The target was a DUF7674 domain-containing protein from Mycobacteroides.

Target sequence: MGEEAVSQEQQEREAFLSELAAIDSNIDEIIDEYRDDDSGDDLPAYLIAADIDRWAVSNVESDSVRDVFSKLEEGFRLGTPAVQNLIAVGFVEGLPFPSEEAAQNIERMLGPCLRELWILNHNHGGLFSEQISLVAEKYAK

Starting nanobody, numbered sequentially along the chain: QVQLQESGGGLVQPGGSLRLSCAASGSVSGIRIMGWYRQPPGKQREWVATIFRSGITEYADSVKGRFAISRDNAKNTVYLQMNDLKPEDTAVYYCNAIYRYGSSWGQGTQVTVSS

Co-folded model of the target and the binder:
Amino acid sequence: MGEEAVSQEQQEREAFLSELAAIDSNIDEIIDEYRDDDSGDDLPAYLIAADIDRWAVSNVESDSVRDVFSKLEEGFRLGTPAVQNLIAVGFVEGLPFPSEEAAQNIERMLGPCLRELWILNHNHGGLFSEQISLVAEKYAK
Amino acid sequence: QVQLQESGGGLVQPGGSLRLSCAASGSVSGIRIMGWYRQPPGKQREWVATIFRSGITEYADSVKGRFAISRDNAKNTVYLQMNDLKPEDTAVYYCNAIYRYGSSWGQGTQVTVSS
Repeated sequence: MGEEAVSQEQQEREAFLSELAAIDSNIDEIIDEYRDDDSGDDLPAYLIAADIDRWAVSNVESDSVRDVFSKLEEGFRLGTPAVQNLIAVGFVEGLPFPSEEAAQNIERMLGPCLRELWILNHNHGGLFSEQISLVAEKYAK
Repeated sequence: QVQLQESGGGLVQPGGSLRLSCAASGSVSGIRIMGWYRQPPGKQREWVATIFRSGITEYADSVKGRFAISRDNAKNTVYLQMNDLKPEDTAVYYCNAIYRYGSSWGQGTQVTVSS
């Protein structure tokens, strides 16, 4: 696994974040906070995902947030392992636990892949590559 | 709340190495993300490296290949191994911890890279 494969994974993560940015200008603003000088440097995709996630949880009544969760579900089901890991670790890991009051508004927006990841996160205190791969394999068919 | 204490900063010559440590205490079980930021003289604070509970790491381009972030979960401590240091790495380095409903910052540790 060479340097080109690592660069490809980074490109895949950044492309997915750009798809999210198209949903709402607030997401584009979050991404822009990590651009220092337009150098074309790699973005901290997982950290950005975590920031978008917190924004989404805080704005659950917005139509844009519903579209974000729909995109996350589609991205996990159809995406590469790099995008799947970004969605699981960057986004789903930060959601309210099922037992929390805030979870009620989130639960309704979770498709099958995200819901299973969400339950696994609660049960295991984190999402790890083995769990992510099992969910990805289950819903690939 | 989570308290963060950085250590390991100092004066080093170009090409040298330093290892920063950040010990977390308090309500540490909820820490999801830990990272390092730095503030060079006269500049804004900038992101350096992040490590997630899963073990995923990310690095700013300016430090890739030279810096390595790691963590010791038993000690609730994150480390930044800084190799091949350059004058432009001179900054106050800050540790950051993120949990679902908040974040904490350390007080910072000075790193100076000078001939």

Every structure and binding outcome here came from computation, with nothing measured experimentally.

The first step made the CDR2 edits F52L, R53F, S54R and I56Y, and was predicted to diminish binding sharply relative to the starting design, which served as the reference. In the reference, binder F52 and I56 lay against target Y46 and V89, binder S54 also met V89, and binder R53 hydrogen-bonded to the backbone of target G125. The variant could not be placed reliably. Reshaping so much of the loop may have spoiled its fit to this hydrophobic patch.

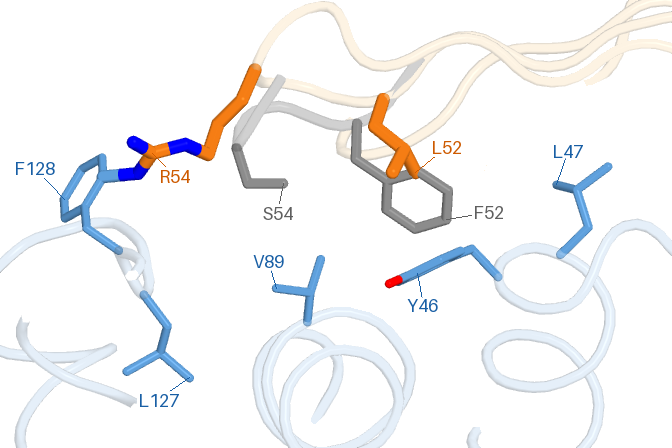
Binder edits S54R and F52L near target Y46, L47, V89, L127 and F128, with old side chains in gray, new ones in orange and target residues in blue. These views use one predicted model apiece and draw its polar contacts as dashes; the text counts only contacts that most of the models share.

Next came R32W in CDR1, R53Y and E58D in CDR2, and R100L in CDR3, which together were predicted to diminish binding. Binder W32 spread over target A50, D53, R54 and G94, and binder L100 reached target V57 and P96, but the arginines' salt bridges to target E93 and E100 were gone. Binder Y53 lost the hydrogen bond to target G125. The shorter binder D58 lost the bonds that glutamate had made to the backbone of target A45, Y46 and L47. The added packing apparently did not repay these polar losses.

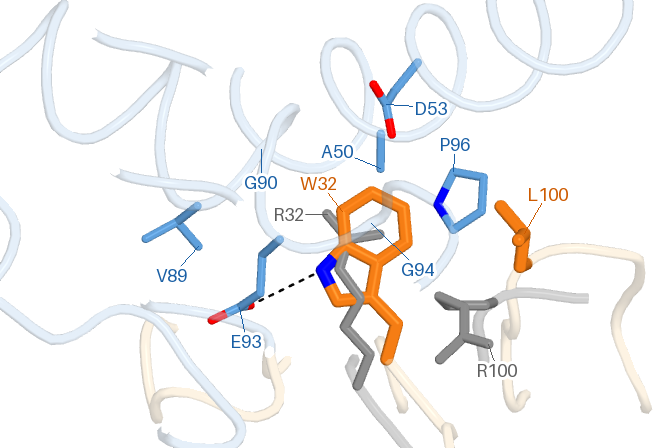
Binder edits R32W and R100L, with target A50, D53, E93, G94 and P96.

S54A, made alone in CDR2, was also predicted to diminish binding. The binder's serine had rested against target V89, whereas alanine only grazed target F128. Binder I56 came away from target Y46 and V89, although binder I98 gained contact with target L47 and A50. Removing the hydroxyl seemed to unsettle the loop's seating in this particular background.

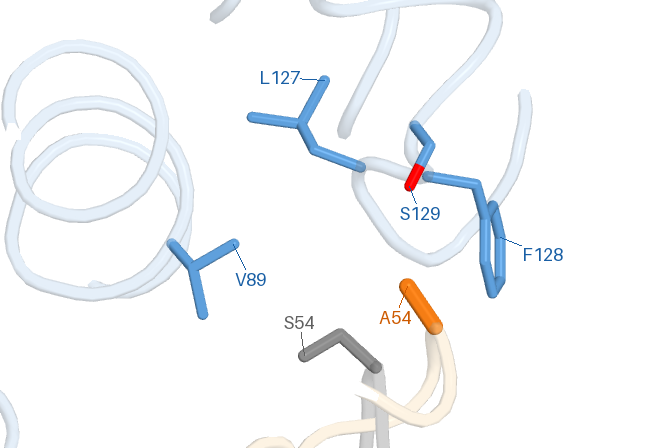
Binder edit S54A beside target V89, L127 and F128.

The fourth step combined I33L in CDR1, S54L and E58N in CDR2, and I98T in CDR3. Predicted binding was greatly diminished, and no dependable complex emerged. Binder I33 and I98 had been marginal to the interface, while S54 met target V89 and E58 bonded to the target backbone from A45 to L47. Asparagine is shorter than glutamate and uncharged, so that anchor may have failed, though any of the edits could have contributed.

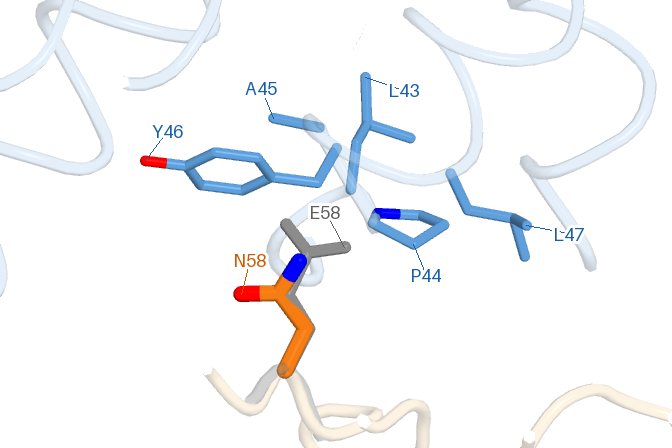
Binder edit E58N, laid onto the reference pose, with target P44, A45, Y46 and L47.

With F52R and S54Y in CDR2 and R100A and Y101R in CDR3, the prediction was again for greatly diminished binding. The variant's position on the target was uncertain. The edits put a charge where binder F52 had covered target Y46 and V89, added bulk beside it, and replaced the CDR3 side chains that had engaged target E100. Arginine was plausibly a poor match for the hydrophobic patch.

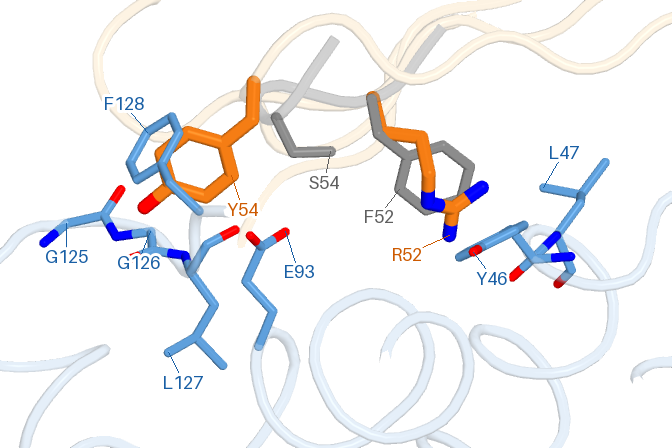
Binder edits S54Y and F52R, laid onto the reference pose, near target Y46, L47, E93 and F128.

R32Y in CDR1, I56V in CDR2 and S103D in CDR3 followed, and were predicted to boost binding. Binder Y32 lay against target G94, giving up arginine's salt bridge to target E93 and its bonds to the target backbone, but also removing a positive charge from near target R54. Binder V56 kept the contacts with target Y46 and V89. Binder D103 brought a negative charge to the edge of target R54, which binder I98 now leaned against. A better charge match around that arginine may have helped, although no edit was isolated. This variant became the reference.

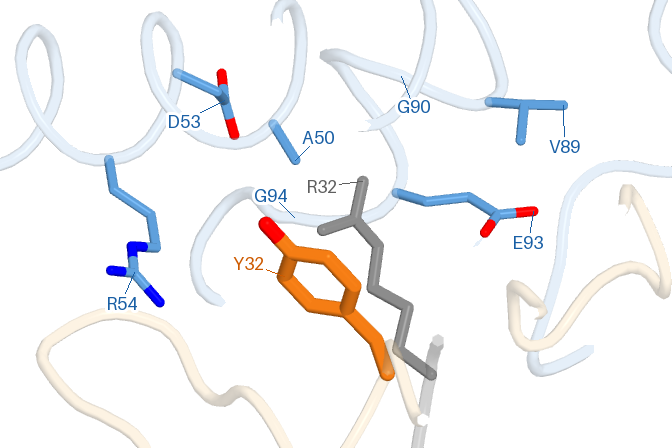
Binder edit R32Y among target D53, R54, G90, E93 and G94.

The seventh step, with Y32N and I33V in CDR1, E58D in CDR2 and Y101R in CDR3, was predicted to diminish binding severely. It gave no trustworthy pose. In the reference, binder Y32 covered target G94 and binder E58 bonded to the target backbone from A45 to L47, while binder I33 and Y101 made only glancing contact. Losing the ring and shortening the acid were therefore the likelier causes.

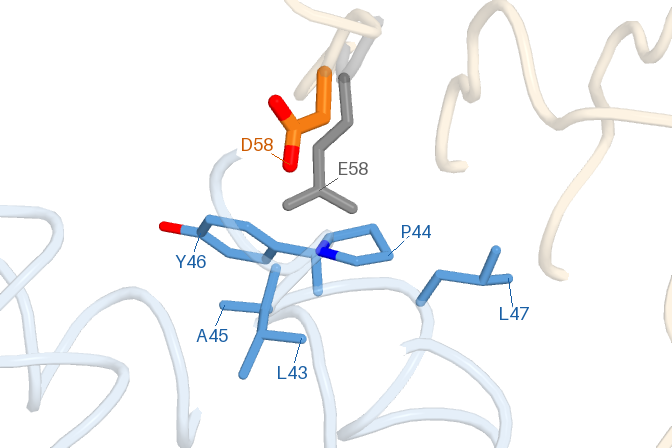
Binder edit E58D next to target P44, A45, Y46 and L47.

Y101R by itself left predicted binding essentially unchanged, and was not kept. The binder's tyrosine had skimmed target V57, S58 and A102, and the arginine formed a salt bridge with target E100. An ion pair at the rim may earn little because water competes for both charges. The result also suggested that Y101R alone did not explain the preceding loss.

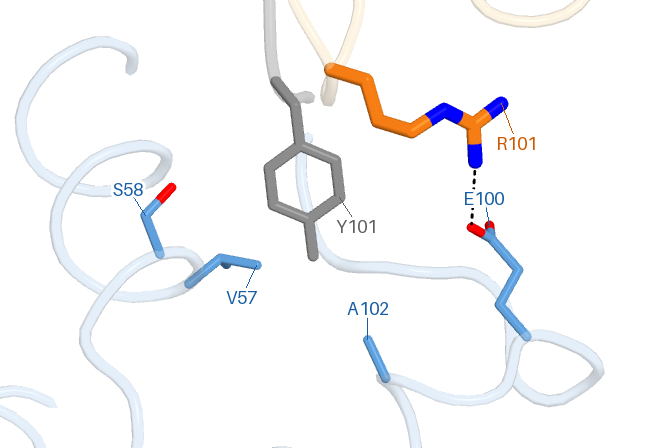
Binder edit Y101R with target V57, S58, E100 and A102.

For the single CDR2 edit S54N, the prediction was strongly diminished binding. Binder S54 had sat loosely among target V89, E93, L127 and F128. Asparagine hydrogen-bonded to target N85 and pressed against F128, but binder V56 left target V89, binder I98 left target R54, and framework D61 lost its bond to the backbone of target D42. The larger side chain seemed to win local contacts by disturbing the wider fit.

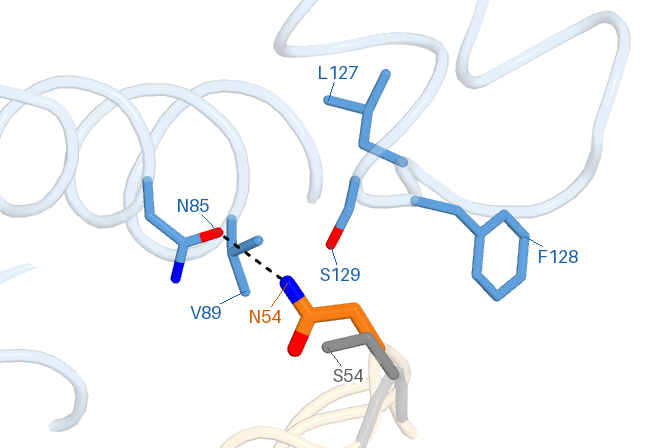
Binder edit S54N, with the old binder laid onto the new pose, near target N85, V89 and F128.

The tenth step changed only CDR3, through I98R, and was predicted to boost binding. Isoleucine had simply rested against target R54. Arginine kept that contact and added a salt bridge to target D51, while binder D103 now paired with target R54. Binder R98 lay close to the like charge of target R54, but the neighbouring acids probably offset the repulsion, giving a network of complementary charges across this target helix. I98R was carried into the reference.

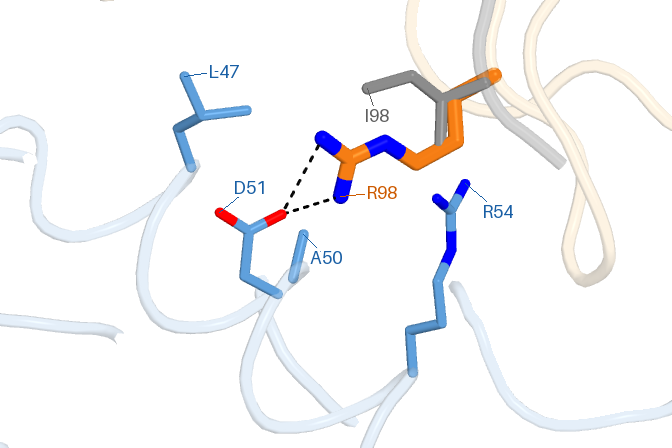
Binder edit I98R facing target L47, A50, D51 and R54.

F52A, in CDR2, was predicted to diminish binding. The binder's phenylalanine had spanned target Y46 and V89, but alanine reached only Y46. Binder V56 also lost target V89, and binder E58 lost its bond to the backbone of target L47. A new salt bridge from binder R53 to target E93 did not make up the difference, suggesting that the patch needed hydrophobic bulk at this position.

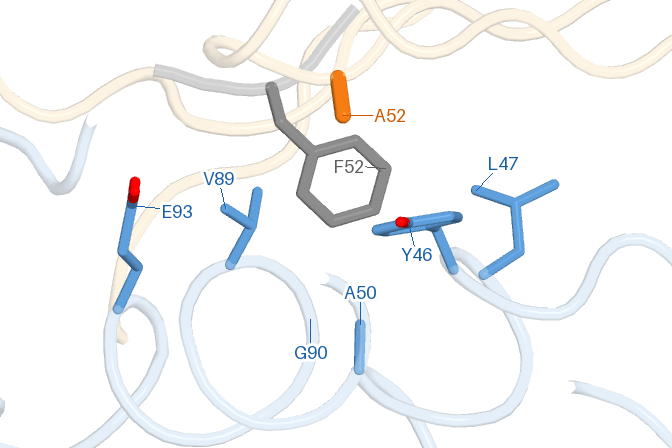
Binder edit F52A with target Y46, L47, V89 and E93.

A large predicted drop in binding followed F52Y, S54P and V56L in CDR2, made together with Y99F in CDR3. Binder Y52 hydrogen-bonded to the backbone of target L47, and both it and binder L56 touched target Y46, but none of the edited CDR2 residues retained target V89. Binder R53 moved from target G125 and G126 toward V89 and E93. Binder F99 preserved a main-chain bond to target R54, so the trouble probably lay in CDR2, where proline may have constrained the loop.

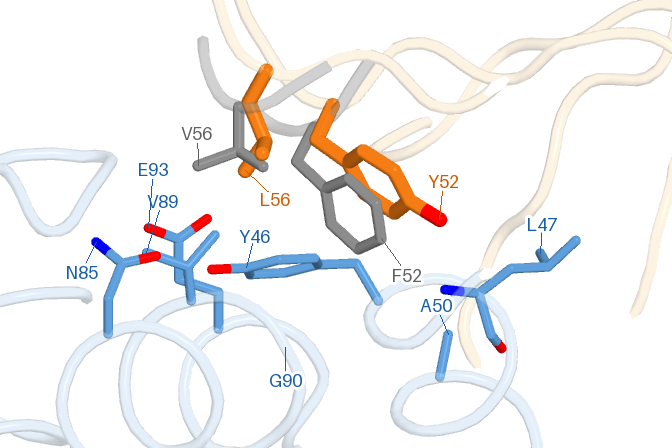
Binder edits F52Y and V56L near target Y46, L47, N85 and V89.

Step thirteen paired F52W and S54A in CDR2 with R100A and Y101L in CDR3, and was predicted to boost binding. Binder W52 covered target L47 as well as Y46 and V89, and binder A54 settled against target F128. Binder A100 gave up the salt bridge to target E100 but stayed on target P96, while binder L101 reached target V57, where tyrosine had lacked a stable contact. The backbones of binder A100 and G102 now hydrogen-bonded to target R54. Broader hydrophobic coverage and a closer CDR3 fit could both have contributed. S54A had been unfavorable alone in the starting design, so it was either context-dependent or outweighed here. All four edits entered the reference.

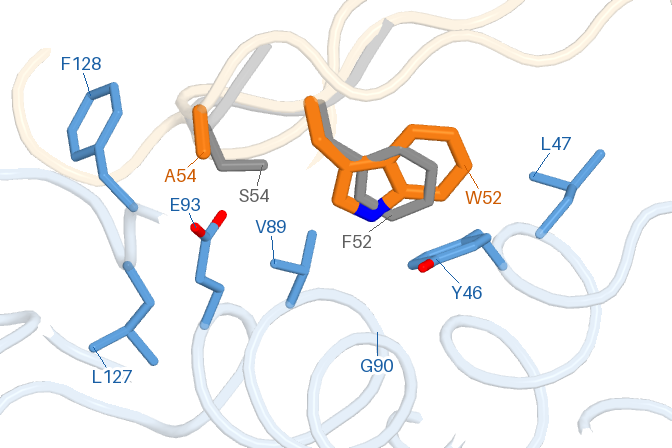
Binder edits F52W and S54A with target Y46, L47, V89 and F128.

S29A and Y32R in CDR1, with L101F in CDR3, made no appreciable difference to predicted binding and were set aside. Binder position 29 remained at the fringe of target F97. Binder R32 bonded to the backbone of target E93 and L95 and paired with target E100, while binder F101 extended from target V57 to P96 and A102. However, binder R98 and A100 lost contacts with target R54, so gains and losses may have cancelled.

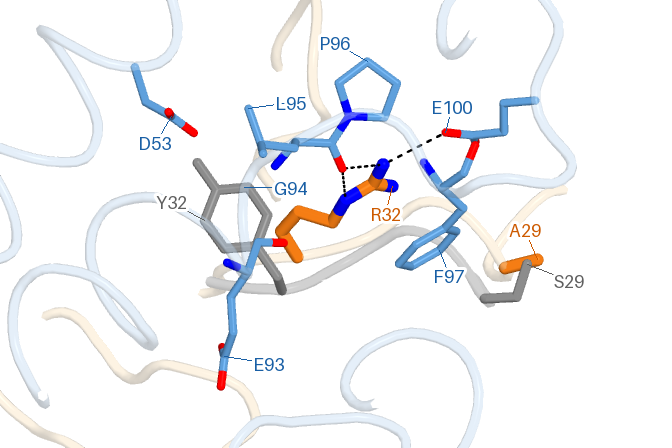
Binder edits Y32R and S29A near target E93, G94, L95, F97 and E100.

The CDR1 edits S29N and I33V, joined by G102R and D103H in CDR3, were predicted to diminish binding markedly. The CDR1 positions had contributed little contact. Binder R102 lost the main-chain bond that glycine had made to target R54, and binder H103 offered that residue a hydrogen bond in place of a salt bridge. Binder R98, Y99 and A100 also lost their hold on it. Adding a positive charge and removing a negative one probably made the loop a poor host for the target's arginine.

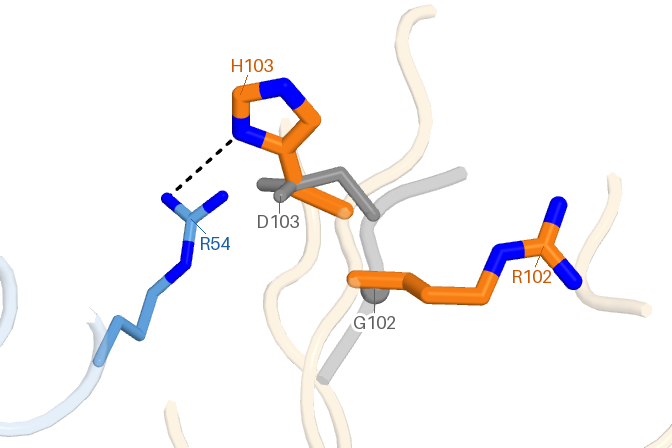
Binder edits D103H and G102R around target R54.

W52M, R53S and V56S in CDR2, along with L101S in CDR3, greatly diminished predicted binding. Binder M52 kept target Y46 and V89 but not L47, and binder S53 traded target G125 and G126 for a hydrogen bond to target E93. The serines at binder 56 and 101 abandoned the hydrophobic contacts of valine and leucine. Small polar side chains likely left too much of the target's nonpolar surface uncovered.

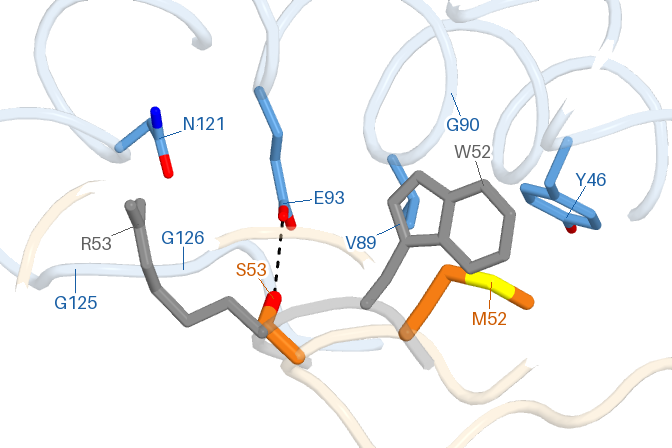
Binder edits W52M and R53S with target Y46, V89, E93, G125 and G126.

R98Q, a lone edit in CDR3, was predicted to diminish binding substantially. Glutamine hydrogen-bonded to target R54 and removed the clash of like charges, but gave up the salt bridge to target D51. The main-chain bonds from binder Y99, A100 and G102 to target R54 vanished as well. Together with I98R, this suggested that pairing with target D51 helped hold the whole loop in place.

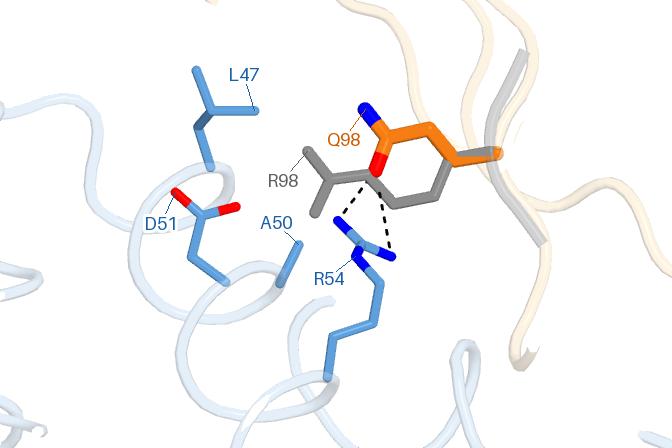
Binder edit R98Q beside target L47, A50, D51 and R54.

S29W in CDR1, with R53M and E58M in CDR2, gave heavily diminished predicted binding. The binder shifted on the target. Binder W29 reached target E100, while binder M53 kept target G125 but lost G126. Binder M58 still lay against target P44 and Y46, yet could not reproduce glutamate's hydrogen bonds to the target backbone. Losing that anchor may explain the shift, although the edit was not isolated.

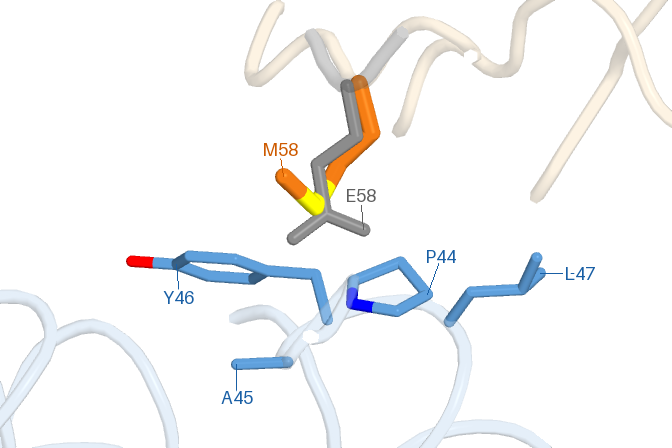
Binder edit E58M against target P44, A45, Y46 and L47.

The best design was the reference from step thirteen, carrying R32Y, F52W, S54A, I56V, I98R, R100A, Y101L and S103D. Its interface was modelled with confidence, and its predicted binding was far stronger than that of the starting nanobody.

Final sequence: QVQLQESGGGLVQPGGSLRLSCAASGSVSGIYIMGWYRQPPGKQREWVATIWRAGVTEYADSVKGRFAISRDNAKNTVYLQMNDLKPEDTAVYYCNARYALGDSWGQGTQVTVSS

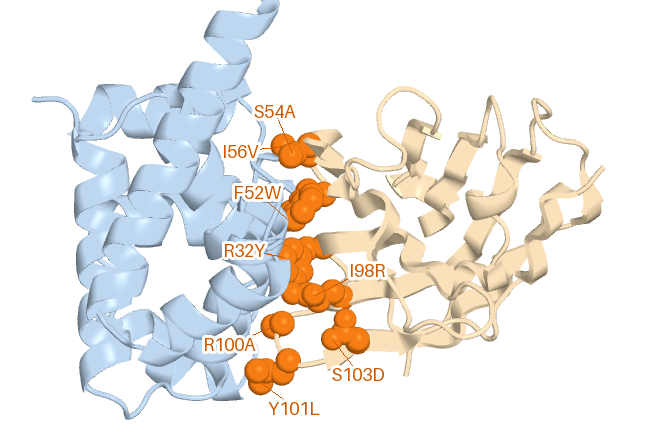
The final complex, with the target in pale blue, the binder in pale orange and side chains that differ from the start as orange spheres.

Overall, the predictions favored a large hydrophobic side chain at binder 52, with tryptophan covering target Y46, L47 and V89, supported by valine at binder 56. They favored a small residue at binder 54, with the choice between serine and alanine possibly depending on its neighbours. Binder R53 lay along target G125 and G126, and binder E58 bonded to the target backbone from A45 to L47. Every variant replacing either fared worse, though always alongside other edits.

In CDR3, the clearest predicted preference was for arginine at binder 98, paired with target D51. Binder D103 and the backbone of binder 99, 100 and 102 engaged target R54, while binder 32 and 101 appeared more tolerant. The predictions argued against shrinking binder 52, enlarging binder 54, replacing the arginine at binder 98, or accepting new peripheral contacts at the cost of those with target V89 and R54.